Designing a minibinder against a Flavobacteriaceae viral A-type inclusion protein

A lone histidine sits among four methionines in a mostly helical patch of the target, the viral A-type inclusion protein from Flavobacteriaceae bacterium. The sequence used may be just one domain of it.

Target: MKKRALLLFLTLSVISCNFQVNTNKESEDSDEVTMSTVLDIHDEVMPKMSDIAKLSGALKPLITEDSLAQKKFDDLVRAHEEMMNWMQDFGTKFNSDEIMNGAALSKEKQDLLIQEKIAIDQVKETMLSAISNAENFLKEKD

Starting binder, 70 residues: QEGFYVSTEDFIFAVFKNDDGIFVFVYHKDRPVFFQFKDDPEEVVEKLKEKFGDDPDIEKILKLLREFLQ

A model of the two together, with the target as the first chain:
Amino acid sequence: MKKRALLLFLTLSVISCNFQVNTNKESEDSDEVTMSTVLDIHDEVMPKMSDIAKLSGALKPLITEDSLAQKKFDDLVRAHEEMMNWMQDFGTKFNSDEIMNGAALSKEKQDLLIQEKIAIDQVKETMLSAISNAENFLKEKD
Amino acid sequence: QEGFYVSTEDFIFAVFKNDDGIFVFVYHKDRPVFFQFKDDPEEVVEKLKEKFGDDPDIEKILKLLREFLQ
């Protein structure tokens, strides 16, 4: 079983503020990572798995003669694998009530959730970059 | 890592099996659904059929799922 050693010290930024005009001295206490925070990111990028499949199919005829096409294809495959790995790992850490029904998280699981948010952010970056690079490459070939 | 992934026009399915059970992530028309089951593949198939039985792609997906869970 793989051991994940993520630095817990990535800072939790205070991101959310009320939209109040000018110098609002009261900062919102809403930088907490929730299940919705993590699932919203996953839900945003999961449909992009279809784009990965389509782009991989478009690249596959080119990969034996074009090393750049091979690189883009490999990047898409890696991006697909990273999302699959994330989902498998996530599913071992949280149960259905926690994921779908709003069940409260223990302190330990809240800490895990913060790490999962960092991980899904990385998956998102990998997927969107691989997709964009493949799209640009294919437009150049057209 | 061991998993099963299928994408159709209206579905994205990702299915995993481990010591804790069978986990199913589904995006149906961009709406997420999650299921967790114990080690009973027929319960998985029955629940998915019940939830998504009106969609024309579901029988194809369930056939592949049975093969994976076997």

All structures here are computed, so every effect on binding is a prediction rather than a measurement. Mutations always refer to the binder, and each variant is built on and compared with the baseline, the best design so far. The first baseline is the starting binder, which has no reliably modeled position on the target.

1. A14G+F35I underperforms the starting binder in silico. Both mutations trim side chains, on strands 2 and 4, and glycine generally makes a strand less stable. Neither design docks convincingly, so contacts cannot explain the difference.

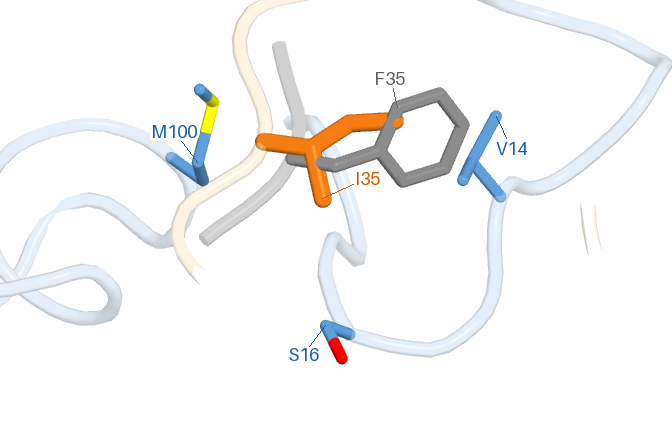
F35I near target V14, S16 and M100, with the old binder overlaid on the new pose; in close-ups the old side chain is gray, the new one orange and target residues blue. Each close-up shows one of several predicted models, with close polar atoms joined by dashes; the text follows the consensus of the predictions, so the two can differ.

2. Y5K+F16L+V33L also underperforms in silico. It replaces rings on strands 1 and 2 with lysine and leucine, and enlarges a valine on strand 4. The placement remains uncertain, leaving no interface from which to read a cause.

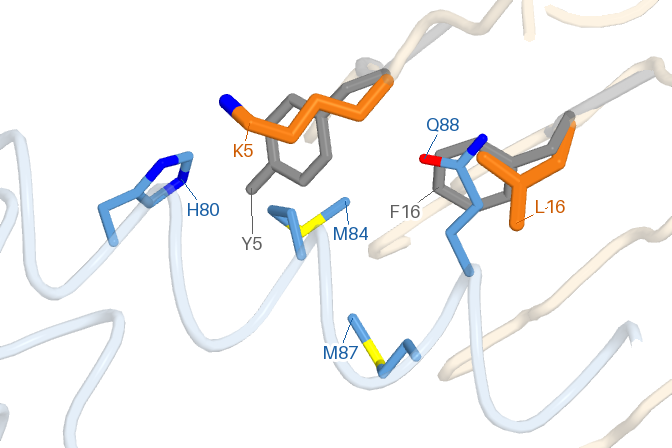
Y5K and F16L with target H80, M84, M87 and Q88, the old binder overlaid on the new pose.

3. With E2K+N18D, the design again underperforms in silico. Reversing a charge on strand 1 and adding a negative one on strand 2 yields no settled complex, and the starting binder remains the baseline.

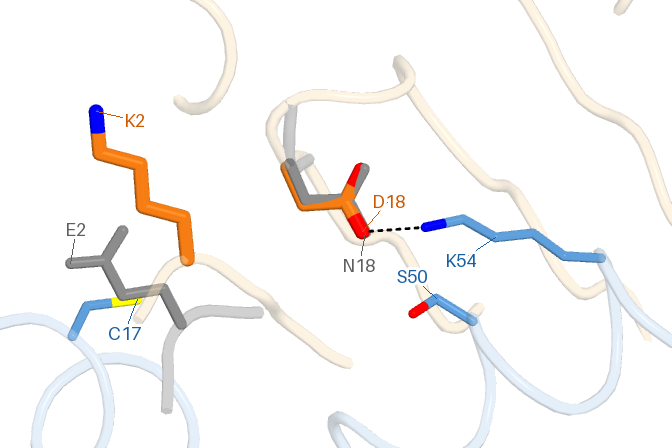
N18D and E2K with target C17, S50 and K54, the old binder overlaid on the new pose.

4. P32A+F35M performs about level with the baseline in silico. On strand 4, A32 grazes target D43 and M100, while M35 finds no consistent partner. Replacing the proline with a small residue is not enough in this combination, and neither mutation is kept.

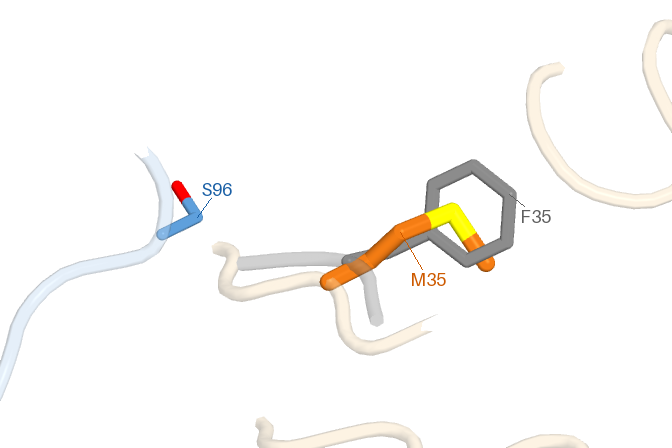
F35M beside target S96.

5. P32L+F34Y outperforms the baseline by a wide margin in silico. The binder now has a defined position, with L32 against target M100 and Y34 lying across target S96, I99 and M100. Leucine restores the backbone NH that proline lacks and offers more nonpolar surface than alanine, which may help strand 4 settle on this methionine and isoleucine patch. The mutations arrive together, so neither can take sole credit. Both enter the baseline.

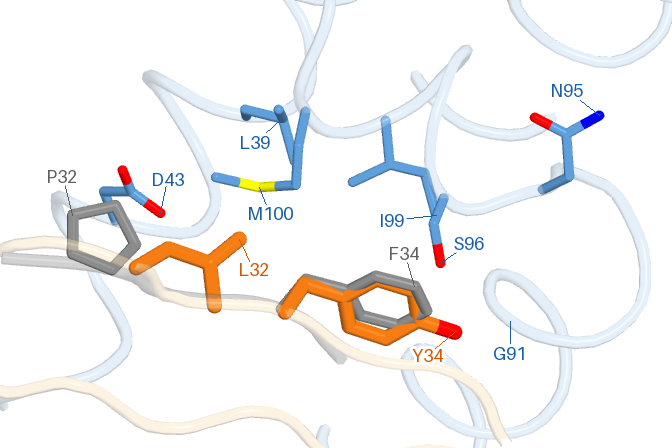
F34Y and P32L among target L39, D43, G91, N95, S96, I99 and M100.

6. S7A+Y27V underperforms badly in silico. On strand 3, Y27 hydrogen-bonds to target H42 and D43 and packs against both of them and M46. Valine, short and without a polar group, keeps only the M46 contact. Position 7 merely goes from no steady contact to brushing target S50, so the tyrosine is the likelier loss.

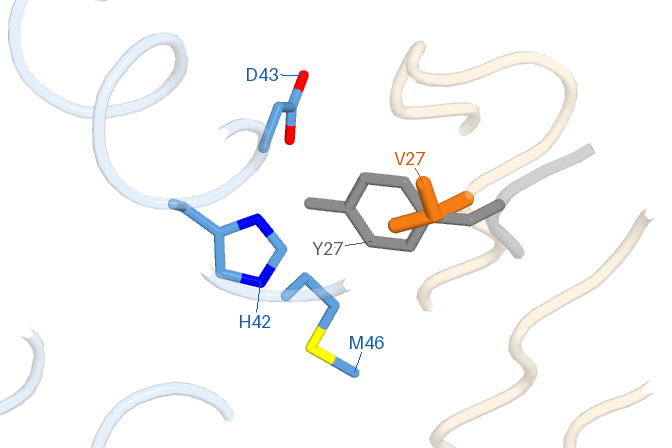
Y27V with target H42, D43 and M46.

7. F16E+F23L+F35M heavily underperforms in silico, and the docking becomes unreliable. In the baseline, F16 rests on target M84, M87 and Q88, F23 covers G91 and T92, and F35 only skims S96. Putting a carboxylate against two methionines is a plausible cause, though all three rings disappear at once.

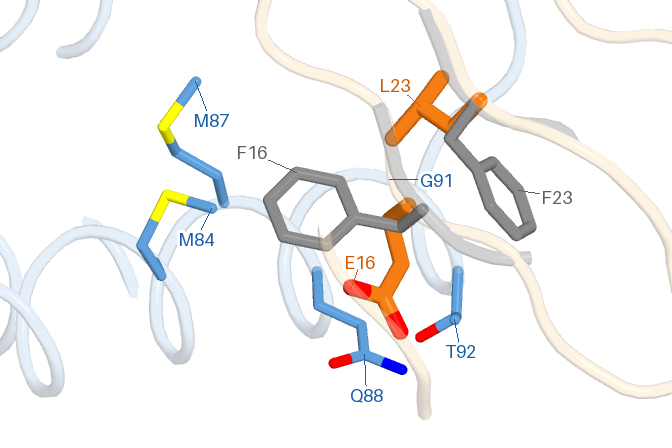
F16E and F23L overlaid on the earlier design's pose, with target M84, M87, Q88, G91 and T92.

8. For D10G+Y27V+Y34F, the result in silico is a variant that far underperforms the baseline. V27 again keeps target M46 but gives up H42 and D43. F34 retains the tyrosine's packing and adds target G91, binder Q36 rearranges its hydrogen bonding with target S96, and loop position 10 stays off the interface. Position 27 is again the main suspect.

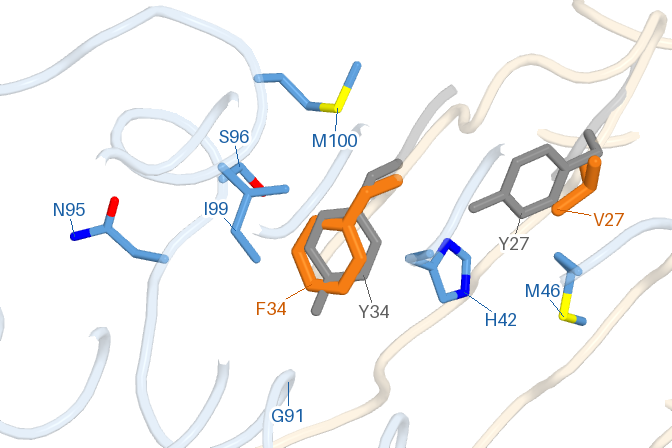
Y34F and Y27V with target H42, M46, G91, N95, S96, I99 and M100.

9. N18R+Y27L+F35I underperforms sharply in silico. Leucine packs on target H42, D43 and M46 as Y27 does, but cannot make its hydrogen bonds. R18, like the asparagine, hardly reaches target Q88 and T92. The binder also shifts: I35 settles on target S96 and M100, I12 and D30 meet target P47, and the L32 backbone bonds to target D43, while Y34 loses its packing. These new contacts apparently do not repay the losses.

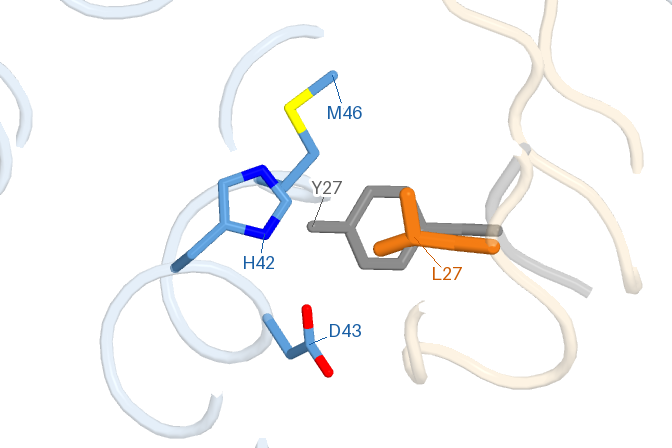
Y27L with target H42, D43 and M46, the old binder overlaid on the new pose.

10. Y5F+S7A+F23Q outperforms the baseline in silico. Where F23 lay on target G91 and T92, Q23 packs on Q88 and G91 and hydrogen-bonds to the Q88 backbone, something a phenyl ring cannot do. F5 keeps target M46, M49 and M84 but drops H80, and A7 has no steady contact. As the pose moves, binder R31 forms salt bridges with target D40 and D43, and D30 reaches target P47. Binder A14 leaves target M87, F25 leaves target F90, and Y27 loses its bond to target D43. The new polar contacts may explain the gain, and all three mutations carry forward.

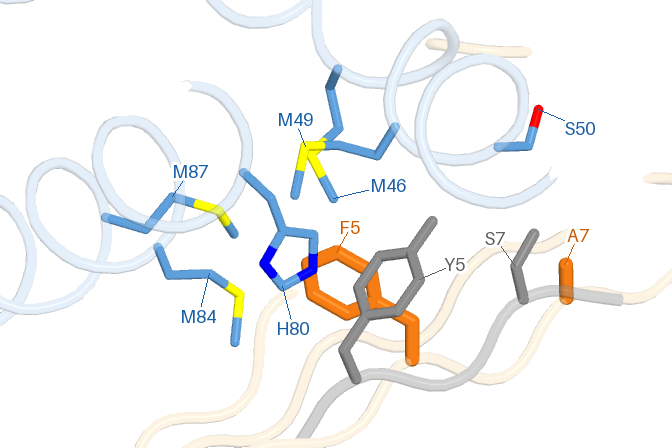
Y5F and S7A with target M46, M49, S50, H80, M84 and M87.

11. F16L+N18T+Q36K underperforms by a long way in silico. Locally little seems lost: L16 touches the same target M84, M87 and Q88 as F16, T18 packs on Q88, and K36 grazes target G91, T92 and S96. The binder moves, however, bringing I12 onto target M46 and P47 but separating R31 from target D43 and F37 from target T92. A leucine may fill the methionine surface less well than a ring, though this variant does not isolate that effect.

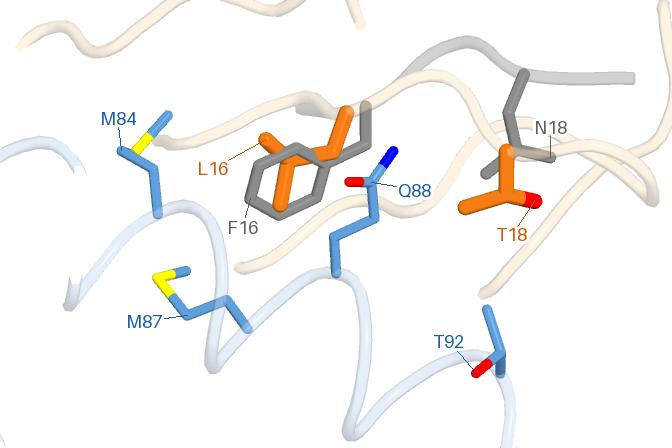
F16L and N18T with target M84, M87, Q88 and T92, the old binder overlaid on the new pose.

12. Q23R+F25M+R31N severely underperforms in silico and no longer docks with any certainty. It alters the glutamine bonded to the target Q88 backbone, the ring resting on target M87, and the arginine paired with target D40 and D43. Asparagine cannot form those salt bridges, but any of the three changes could be responsible.

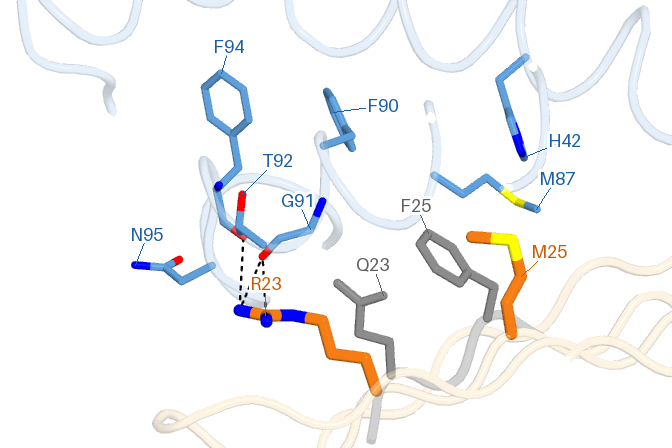
Q23R and F25M with target H42, M87, F90, G91, T92, F94 and N95.

13. F5Q+R31M+F35V likewise underperforms greatly in silico, with no dependable pose. In this baseline F35 has become central, covering target G91, S96, I99 and M100 and bonding to S96 through its backbone. Valine is probably too short to span that surface. The variant also puts a polar amide where F5 meets the target's methionines and removes the charge of R31, so the blame cannot be divided.

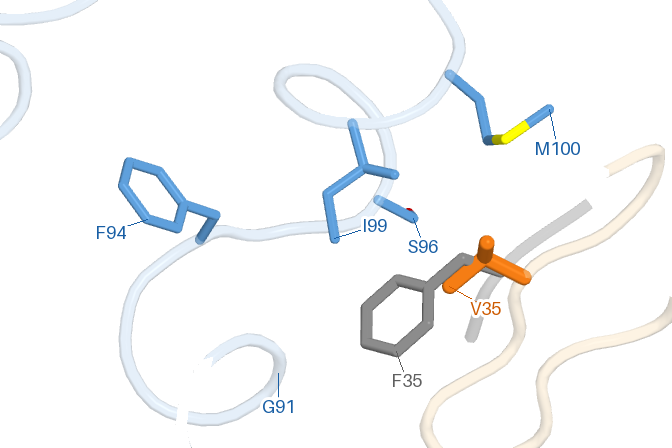
F35V with target G91, F94, S96, I99 and M100.

14. In silico, Q1S+I12Y+K60E outperforms the baseline. On strand 2, Y12 packs on target M46, which the isoleucine only brushed, and aromatic rings generally pair well with methionine sulfur. S1 preserves the hydrogen bond to target Q88, while position 60, on helix 2, stays out of contact. The pose shifts and F5 leaves target M46 and M49. Y12 is the most visible gain, though it is not tested alone, and the three mutations join the baseline.

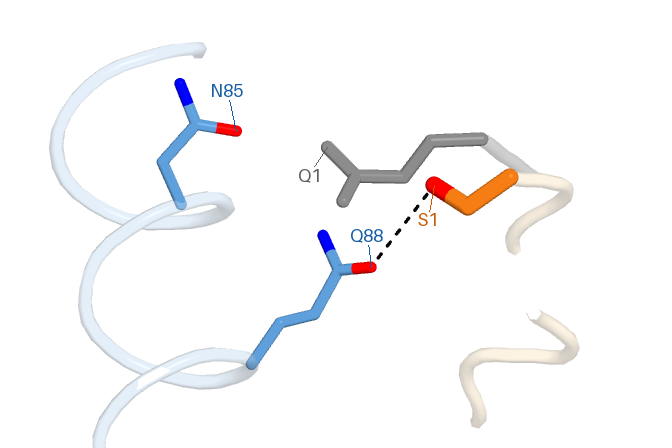
Q1S with target N85 and Q88.

15. F4L+T8L roughly matches the baseline in silico. Neither original residue has a steady target contact. L4 now grazes target L7 and L8 packs on target K3, both near the N terminus and outside the main site. These peripheral contacts bring no evident benefit, and the baseline stands.

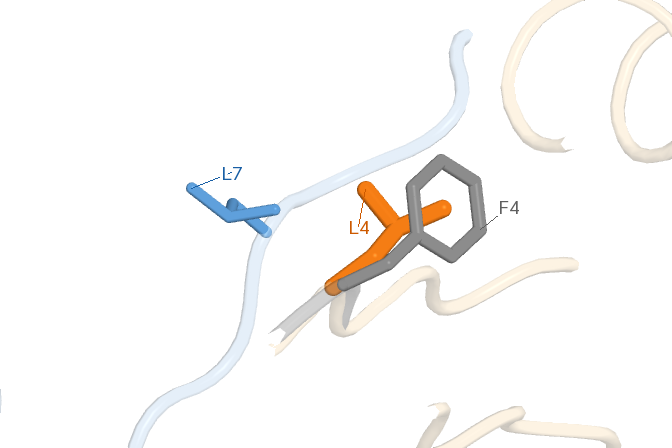
F4L beside target L7, the old binder overlaid on the new pose.

16. Y27F+V33K underperforms steeply in silico. F27 still packs on target H42 and M46 and even adds M87, but without the hydroxyl it loses the hydrogen bond to H42. K33 skims target M100 much as the valine did. This points to the hydroxyl, although a charge beside M100 may carry its own cost.

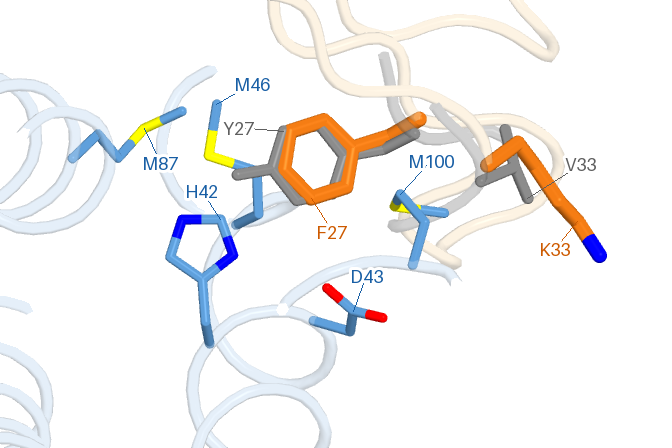
Y27F and V33K with target H42, D43, M46, M87 and M100, the old binder overlaid on the new pose.

17. Q23M+V33A+F37L far underperforms the baseline in silico, and its placement becomes uncertain. Methionine is close to glutamine in size but has no amide to bond with the target Q88 backbone. The variant also removes the F37 ring from target T92 and shortens V33, which only grazed target M100. The first two losses look the more consequential.

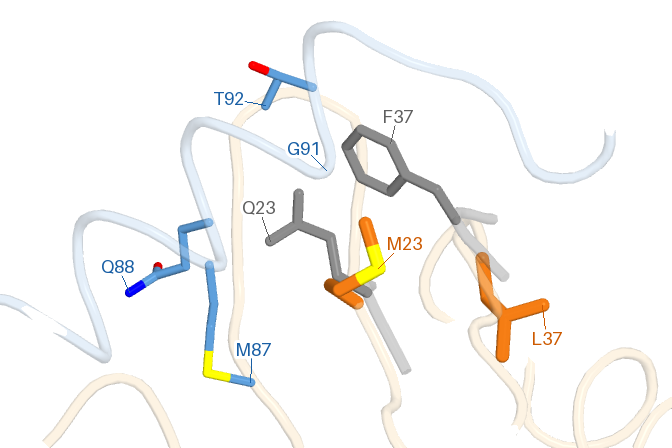
Q23M and F37L overlaid on the earlier design's pose, with target M87, Q88, G91 and T92.

18. Y27V+H28Y+D30G is another variant that underperforms heavily in silico. V27 keeps target M46 and loses H42, while G30 only brushes target D43 and P47, where the aspartate packed on P47. Position 28 has no steady contact either way. A new bond from Q23 to the target G91 backbone does not appear to compensate.

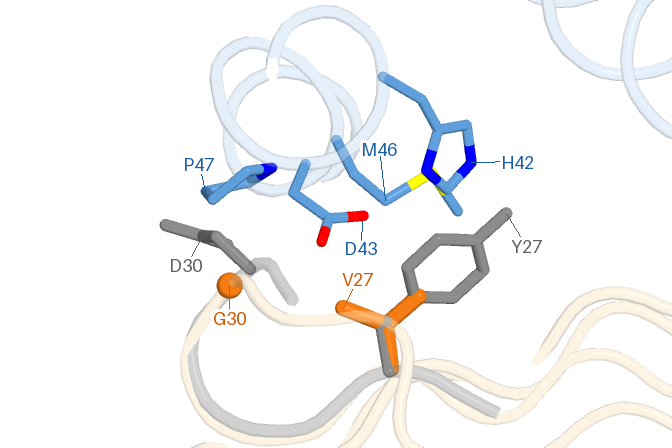
Y27V and D30G with target H42, D43, M46 and P47, the old binder overlaid on the new pose.

19. With F5V+N18Q+F35L, the binder underperforms by a large margin in silico. L35 scarcely touches target S96, giving up the backbone hydrogen bond and the broad packing of F35. V5 retains target M84, Q18 stays marginal, and Y12 gains target M49. Since L32 also loses its backbone bond to target D43 and F37 leaves target T92, strand 4 seems to loosen along its length.

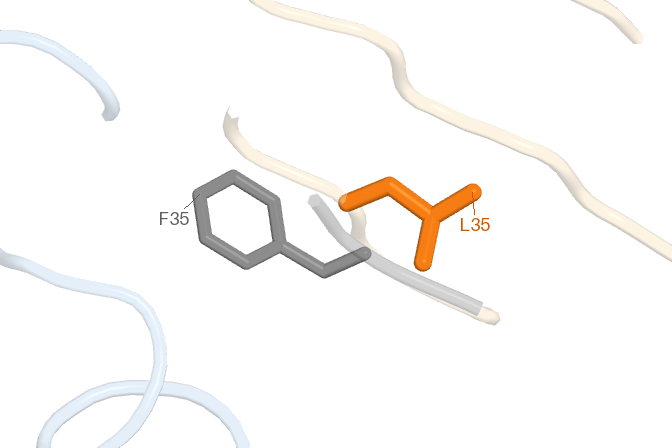
F35L, with the old binder overlaid on the new pose and no target residue near enough to draw.

The best design overall is variant 14, which carries Q1S+Y5F+S7A+I12Y+F23Q+P32L+F34Y+K60E. It far outperforms the starting binder in silico and has a confidently predicted interface.

Final binder: SEGFFVATEDFYFAVFKNDDGIQVFVYHKDRLVYFQFKDDPEEVVEKLKEKFGDDPDIEEILKLLREFLQ

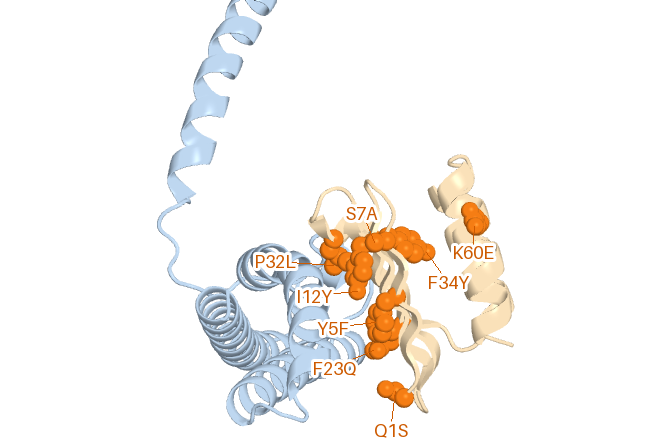
The final complex, with the target pale blue, the binder pale orange and side chains that differ from the start as orange spheres.

The predictions favor a sheet that lays aromatic side chains over this target's methionines: binder Y12 on target M46, F5 on M84, F25 on M87, and F16 across M84, M87 and Q88. On strand 4 they favor binder L32 against target M100, F35 across G91, S96, I99 and M100, and F37 on T92. Y34 helps form the first defined interface but is not among the final contacts.

The favored polar contacts are specific. Binder Y27 bonds to target H42 while packing on M46, Q23 bonds to the Q88 backbone, and S1 also bonds to Q88. The backbones of binder L32 and F35 engage target D43 and S96, and D30 rests on target P47.

The changes to avoid are removing the hydroxyl or ring at binder position 27, replacing the amide at 23, shrinking the rings at 16 and 35, and putting charged or polar side chains against the target's methionines. Every mutation was tested alongside others, so these preferences are inferences, best supported at position 27, where all variants with valine, leucine or phenylalanine far underperform in silico.